How does a small helical protein hold on to a surface crowded with positive charge and aromatic rings? This site on a PadR-type transcription regulator from Candidatus Bathyarchaeota mixes lysines and arginines with tyrosines, a tryptophan and a histidine, so a binder has to accommodate both polar and greasy groups.

Target: MECTGSAELYLDQLIKRLIINLLDIHLLRILQKKPLWGYKIKKFIETTYGIKIRHSILYPTLNELEKNGFLDSQKKTKSGRVRKVYKITEKGKKYIESYYYILNDQIHNKDLI

Starting binder: GELEMYDKIWDVKNFLKRLIREGSPEDREEAKRILKEMKKALREEKKVAKKPYVVQDLLDMVDDLLEEAQ

Co-folded model of the target and the binder:
């Protein structure tokens, strides 16, 4: 008899690997819902996926996405709090669409998975 | 580098959360004391940081924990 706890641990590990290895896609997906700054992005990923994304990983990834035109950022200062707010661009949205197209094509190929 | 230092500071979050959520009243007061000291130090770091918005992430974390500790 299969152990339900063992299956849940395996699925949890798979989800974490998918998020970490495709962080650029998942950052774009998060920011497609609304613009956010670093703290809110980290908090969302931790609360939703149980993953502690380090600043040393997060900001280089955000910078690369912005450099390639998938994100825009805007510095906002409110009550002395300086925050860099990221939002997805139209190019970023198209990149997500291409990703979903590839996944959907993989799922509907004739191979039994 | 600067981001790695901030990551080390961020790592204290789980310890402080345990003090607040699972600790004694004395543990909660100790967590508040640590958070207030962190806030003071982080405000000074923000003045000289290359990327003050990253230091603001740490300040936002400290503020949320202080609110939780009340």
């Amino acid at each position: 008899m299969e152990c339900t706890g063992s299956a849940e641990l395996y699925l949890d590990q798979l989800i974490k690997r998918l998020i970490i290895n495709l962080l650029d896609i998942h950052l774009l997906r998060i920011l497609q819902k609304k613009p956010l700054w670093g703290y809110k992005i980290k908090k969302f990923i931790e609360t939703t996926y149980g993953i502690k994304i380090r600043h040393s990983i997060l900001y280089p990834t955000l910078n690369e996405l912005e450099k390639n035109g998938f994100l825009d950022s805007q510095k906002k200062t409110k009550s002395g709090r300086v925050r860099k707010v990221y939002k997805i661009t139209e190019k970023g949205k198209k990149y997500i669409e291409s990703y979903y197209y590839i996944l959907n094509d993989q799922i509907h190929n004739k191979d039994l998975i | 580098g600067e981001l790695e230092m901030y990551d080390k500071i961020w790592d204290v979050k789980n310890f402080l959360k345990r003090l607040i959520r699972e600790g004694s009243p004395e543990d909660r007061e100790e967590a508040k004391r640590i958070l207030k000291e962190m806030k003071k130090a982080l405000r000074e770091e923000k003045k000289v940081a290359k990327k003050p918005y990253v230091v603001q992430d740490l300040l936002d974390m400290v503020d949320d924990l202080l609110e939780e500790a009340q």

All structures and binding effects here are computed, and only experiments could confirm them. The 70-residue binder meets the target mainly through helices 1 and 3. Each candidate is made from the running best and compared with it.

In this binder, Lys46Asn is predicted to reduce binding. Lys46, in helix 2, hydrogen-bonds to the backbone of the target's Gly80, while asparagine finds no lasting partner. The shorter side chain probably cannot reach that loop.

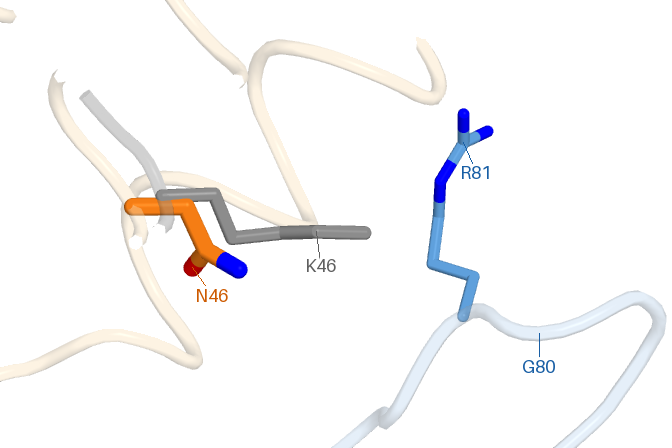
Lys46Asn near the target's Gly80 and Arg81, with the old side chain gray, the new one orange and target residues blue. Dashes in these pictures mark polar contacts in a single prediction; the text counts only contacts that most of the models share.

The binder bearing Asp60Phe is expected to stick about as well as the running best. Asp60, in helix 3, hydrogen-bonds to the target's Trp37, rests against Tyr39 and forms a salt bridge with Arg83. Phenylalanine lies against all three and Arg81, so the added packing may offset the lost polar bonds. The aspartate stays.

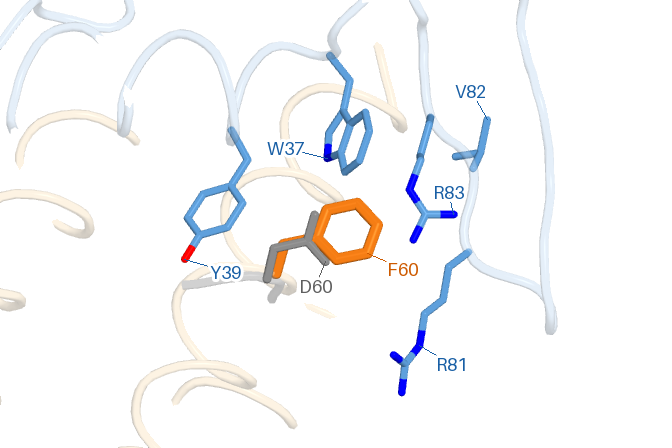
Asp60Phe among the target's Trp37, Tyr39, Arg81 and Arg83.

The Asn14His plus Gln56Glu variant is predicted to bind on par with the running best. In helix 1, histidine gives up Asn14's hydrogen bond to the target's Lys52 and only grazes it. In helix 3, glutamate keeps Gln56's packing against the target's Arg81 and Val82, adding a salt bridge and a backbone hydrogen bond, respectively. The effects may cancel, and neither mutation is kept.

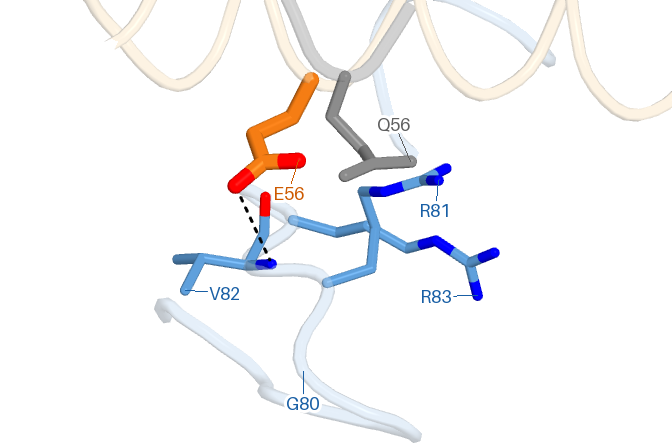
Gln56Glu beside the target's Arg81 and Val82.

In terms of predicted binding, Tyr53Ala with Asp57Thr is a large step backward. No reliable complex emerges. In helix 3, Tyr53 normally lies against the target's Tyr59, Lys75, Arg83 and Lys84, while Asp57 hydrogen-bonds to its His55, Tyr59 and Tyr39 backbone. Losing either the ring or the carboxylate could be responsible.

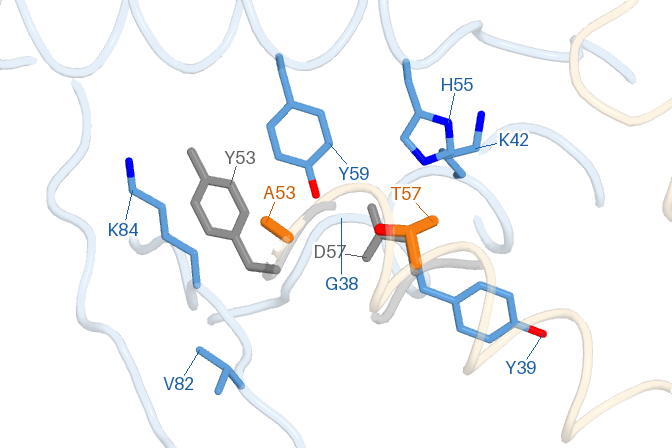
Tyr53Ala and Asp57Thr overlaid on the earlier pose, near the target's Tyr39, His55, Tyr59 and Lys84.

In this binder, Trp10Glu boosts computed binding. The helix 1 tryptophan sits against the target's Tyr39, Lys42 and His55. Glutamate instead forms a salt bridge with Lys42 and a hydrogen bond with His55, plausibly a good match for this basic patch. The binder's Leu3 also gains contact with the target's Tyr59 and Pro60, although its Lys13 loses a salt bridge to the target's Glu46. This becomes the running best.

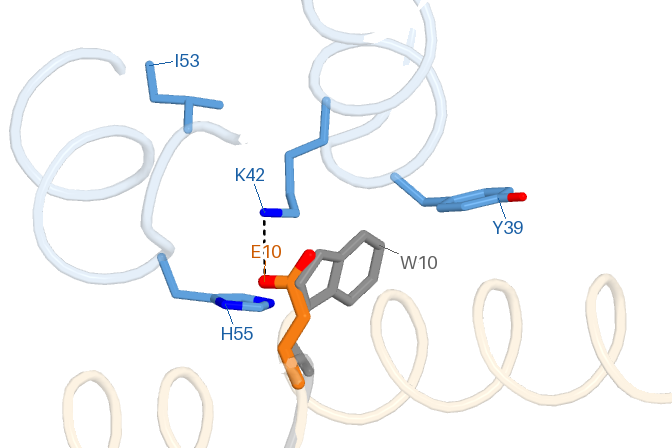
Trp10Glu beside the target's Tyr39, Lys42 and His55.

The binder bearing Glu4Asp and Tyr6Ile is predicted to stick far worse than the running best. Its placement becomes uncertain. In helix 1, Glu4 only brushes the target's Ser56, whereas Tyr6 leans on its His55. Losing that ring contact seems the likelier cause, though the mutations are not separated.

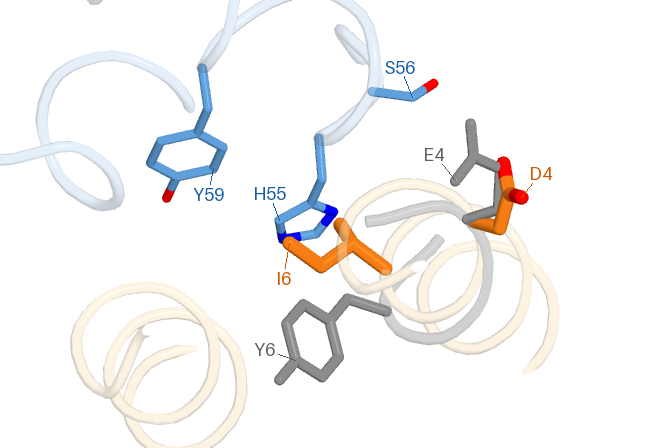
Glu4Asp and Tyr6Ile overlaid on the earlier pose, near the target's His55 and Ser56.

The Asp7Glu variant is expected to bind much more weakly than the running best. Asp7, in helix 1, forms a salt bridge with the target's Arg54 and hydrogen-bonds to His55 and Ser56, including their backbones. Glutamate keeps the charge but yields no dependable binding mode, suggesting that one extra methylene puts the carboxylate out of register.

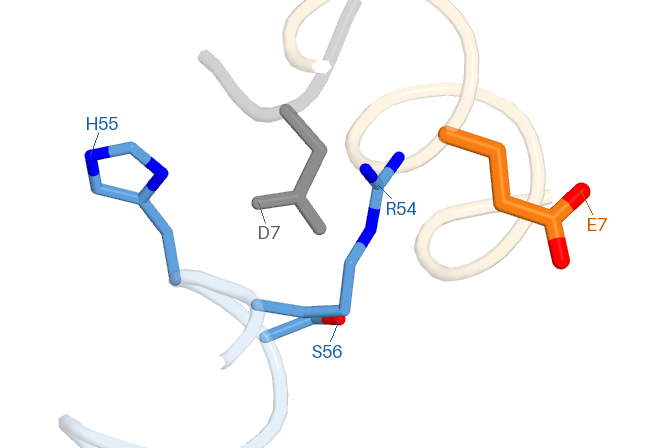
Asp7Glu overlaid on the earlier pose, beside the target's Arg54, His55 and Ser56.

In terms of modelled binding, Tyr53His with Met61Ser is a major setback. The complex is too uncertain to read new contacts from. Both mutations shrink helix 3 side chains: Tyr53 covers the target's Lys75, Val82, Arg83 and Lys84, and Met61 touches its Tyr39. Smaller, more polar replacements may leave either patch poorly covered.

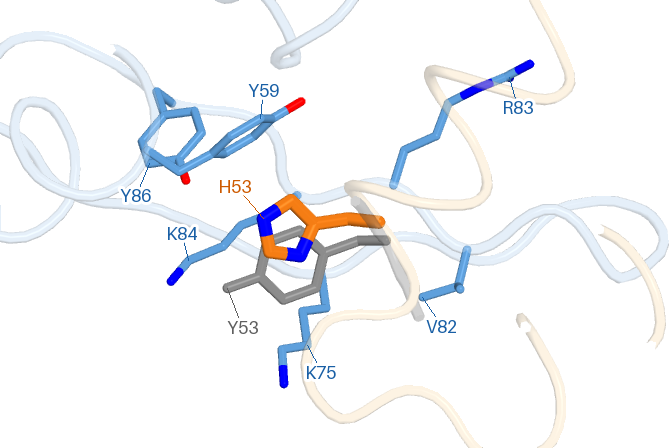
Tyr53His overlaid on the earlier pose, near the target's Lys75, Val82, Arg83 and Lys84.

In this binder, Asp7His sharply reduces predicted binding. No convincing arrangement is found. Histidine can hydrogen-bond, but it is bulkier and lacks the negative charge, so it probably cannot reproduce aspartate's hold on the target's Arg54, His55 and Ser56.

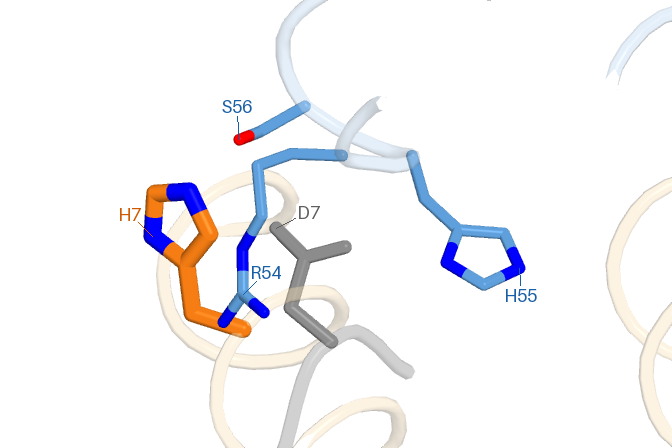
Asp7His overlaid on the earlier pose, beside the target's Arg54, His55 and Ser56.

The binder bearing Tyr53Leu and Asp60Asn is expected to stick far worse than the running best. Its docking is unresolved. Leucine removes the flat ring lying along the target's Lys75 and Lys84, and asparagine removes the charge paired with its Arg83. Since Asp60Phe is tolerated earlier, position 53 is the stronger suspect, though this remains an inference.

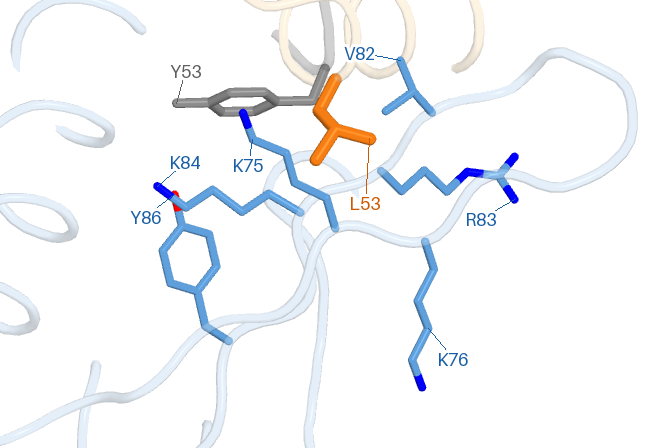
Tyr53Leu overlaid on the earlier pose, near the target's Lys75, Val82, Arg83 and Lys84.

The Leu3His plus Lys46Trp variant is predicted to show much weaker binding than the running best. It has no trustworthy fit. Leu3, early in helix 1, nestles against the target's His55, Ser56, Tyr59 and Pro60, where a polar ring may sit poorly. Tryptophan also replaces the lysine that reaches the target's Gly80, so either mutation could matter.

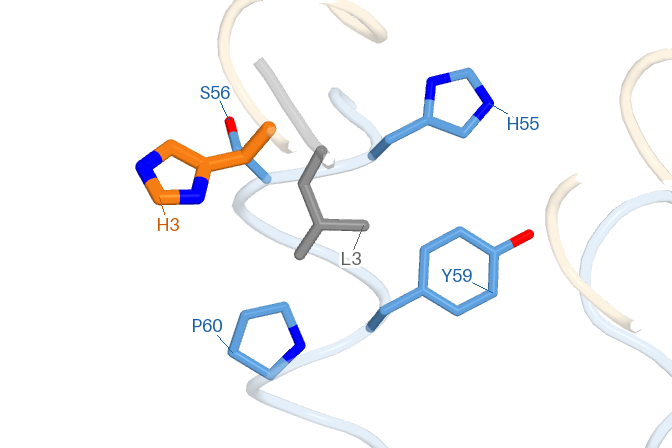
Leu3His overlaid on the earlier pose, among the target's His55, Ser56, Tyr59 and Pro60.

In terms of predicted binding, Leu16Ala is an improvement, and it is carried forward. Neither side chain at this helix 1 position makes lasting contact with the target, so direct contacts do not explain the gain. The neighboring Lys17 does acquire a salt bridge to the target's Glu46, perhaps through a small shift in the binder's own packing.

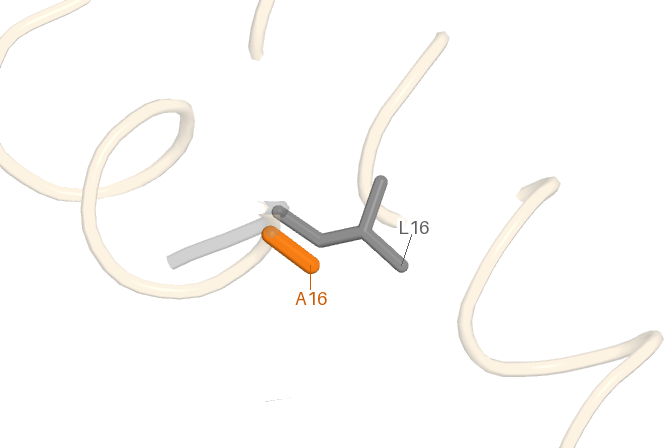
Leu16Ala, with no target residue close enough to be drawn.

In this binder, Tyr6Asn with Leu58Trp greatly reduces computed binding. No well-defined complex results. Tyr6 in helix 1 and Leu58 in helix 3 both touch the target's His55. Shrinking one and enlarging the other may spoil the fit around that histidine.

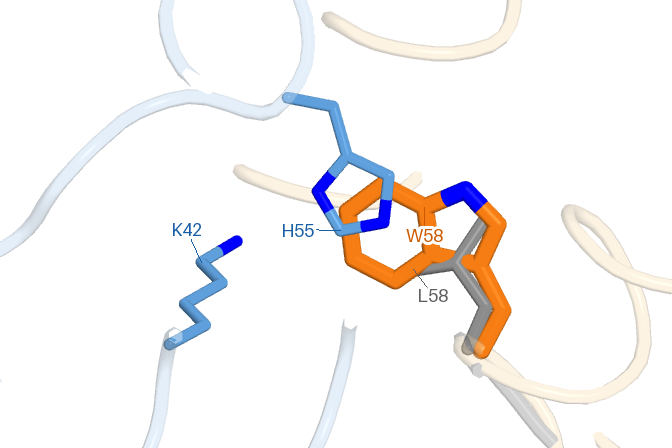
Leu58Trp near the target's Lys42 and His55.

The binder bearing Asp7Pro is predicted to stick far worse than the running best. It cannot be placed reliably. Proline has no carboxylate for the target's Arg54, His55 and Ser56, and it may distort helix 1. Together with glutamate and histidine, this suggests the position needs both aspartate's charge and its short reach.

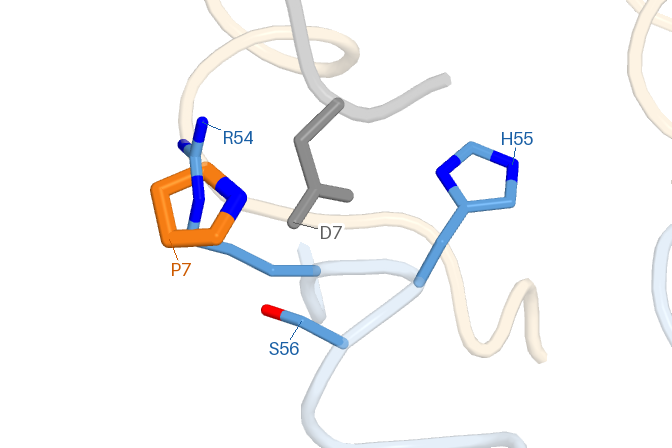
Asp7Pro overlaid on the earlier pose, beside the target's Arg54, His55 and Ser56.

The Tyr53Arg variant is expected to bind much more weakly than the running best. Its orientation is left in doubt. Arginine brings positive charge to where tyrosine lies against the target's Lys75, Arg83 and Lys84. Repulsion may contribute, but every replacement here also loses the broad phenol ring, and this candidate isolates the position's importance.

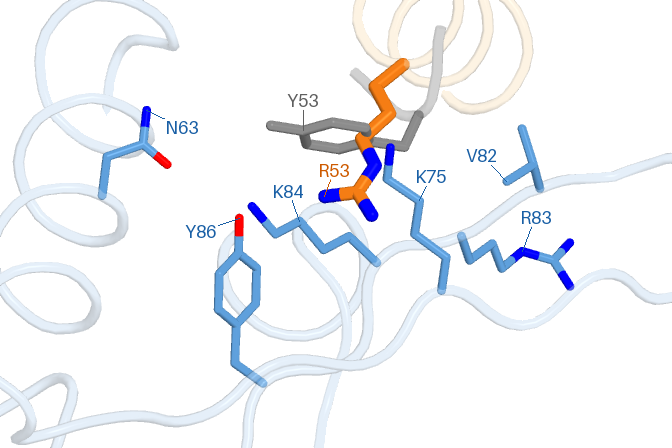
Tyr53Arg overlaid on the earlier pose, near the target's Lys75, Arg83 and Lys84.

In terms of predicted binding, Glu10Trp with Lys13Leu is a step forward, giving a new running best. Position 10 gives up its salt bridge to the target's Lys42, but the restored tryptophan now spreads across Lys42, Lys52, Ile53, Arg54 and His55, a wider patch than it originally covers. Position 13 has no lasting target contact before or after. Since glutamate beats tryptophan earlier, the preference may depend on the binder's nearby Leu13 and Ala16, and neither new mutation can take sole credit.

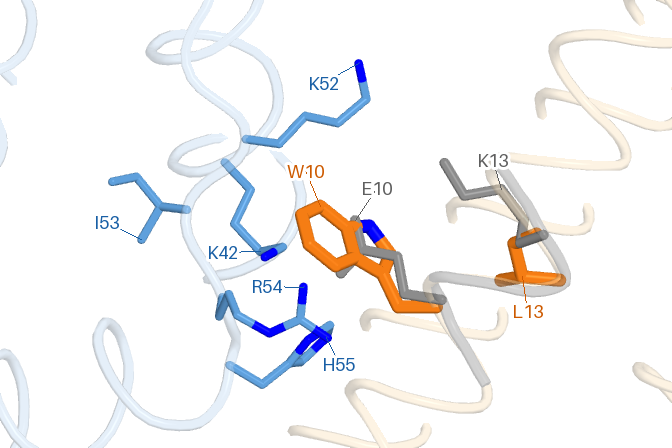
Glu10Trp and Lys13Leu, with the target's Lys42, Lys52, Ile53, Arg54 and His55.

In this binder, Glu4Ala with Val54Pro strongly reduces predicted binding. Alanine loses only a glancing contact with the target's Ser56, and proline touches its Tyr59 just as valine does. The contacts do not explain the drop, though proline might strain helix 3.

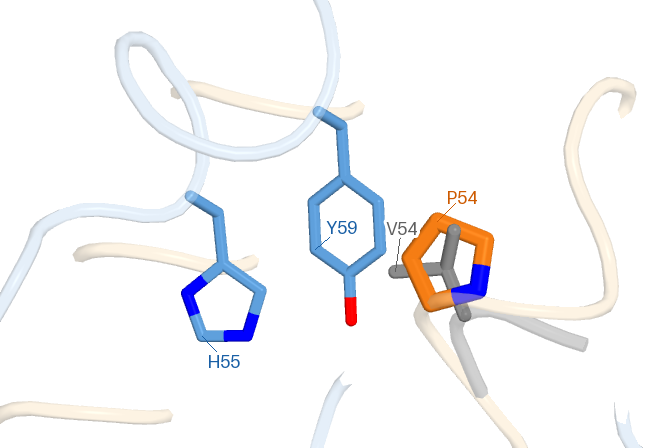
Val54Pro near the target's His55 and Tyr59.

The best design overall carries Lys13Leu and Leu16Ala, with tryptophan back at position 10. It is predicted to bind far better than the start, through a confidently modelled interface, although neither changed residue makes steady contact with the target.

Final binder: GELEMYDKIWDVLNFAKRLIREGSPEDREEAKRILKEMKKALREEKKVAKKPYVVQDLLDMVDDLLEEAQ

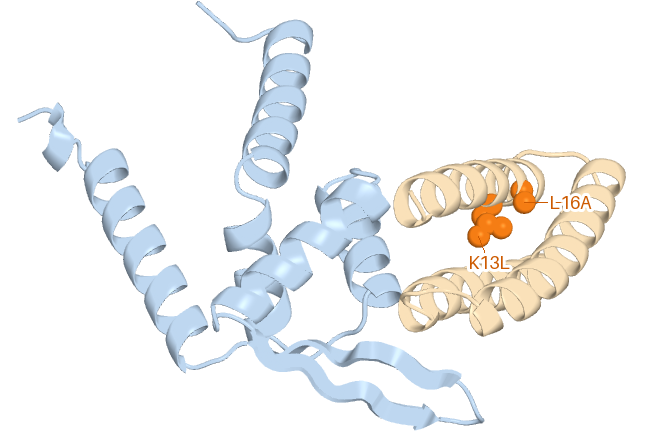
The final complex, with the target pale blue, the binder pale orange and side chains that differ from the start as orange spheres.

For this target, the predictions most clearly favor a short carboxylate at binder position 7, facing the target's Arg54, His55 and Ser56, and a tyrosine at binder position 53, against the target's Tyr59 and Lys84. They favor tryptophan at 10 when accompanied by Leu13 and Ala16, although glutamate does better in the starting background.

With less direct evidence, they support keeping the binder's Leu3 and Tyr6 against the target's His55, and its Asp57, Met61 and Asp64 around the target's Tyr39. Binder position 60 accepts aspartate or phenylalanine, while lysine is preferred to asparagine at 46. The changes to avoid are replacing Asp7, even with glutamate, putting positive charge at 53, and probably shrinking that ring or introducing proline into the contacting helices.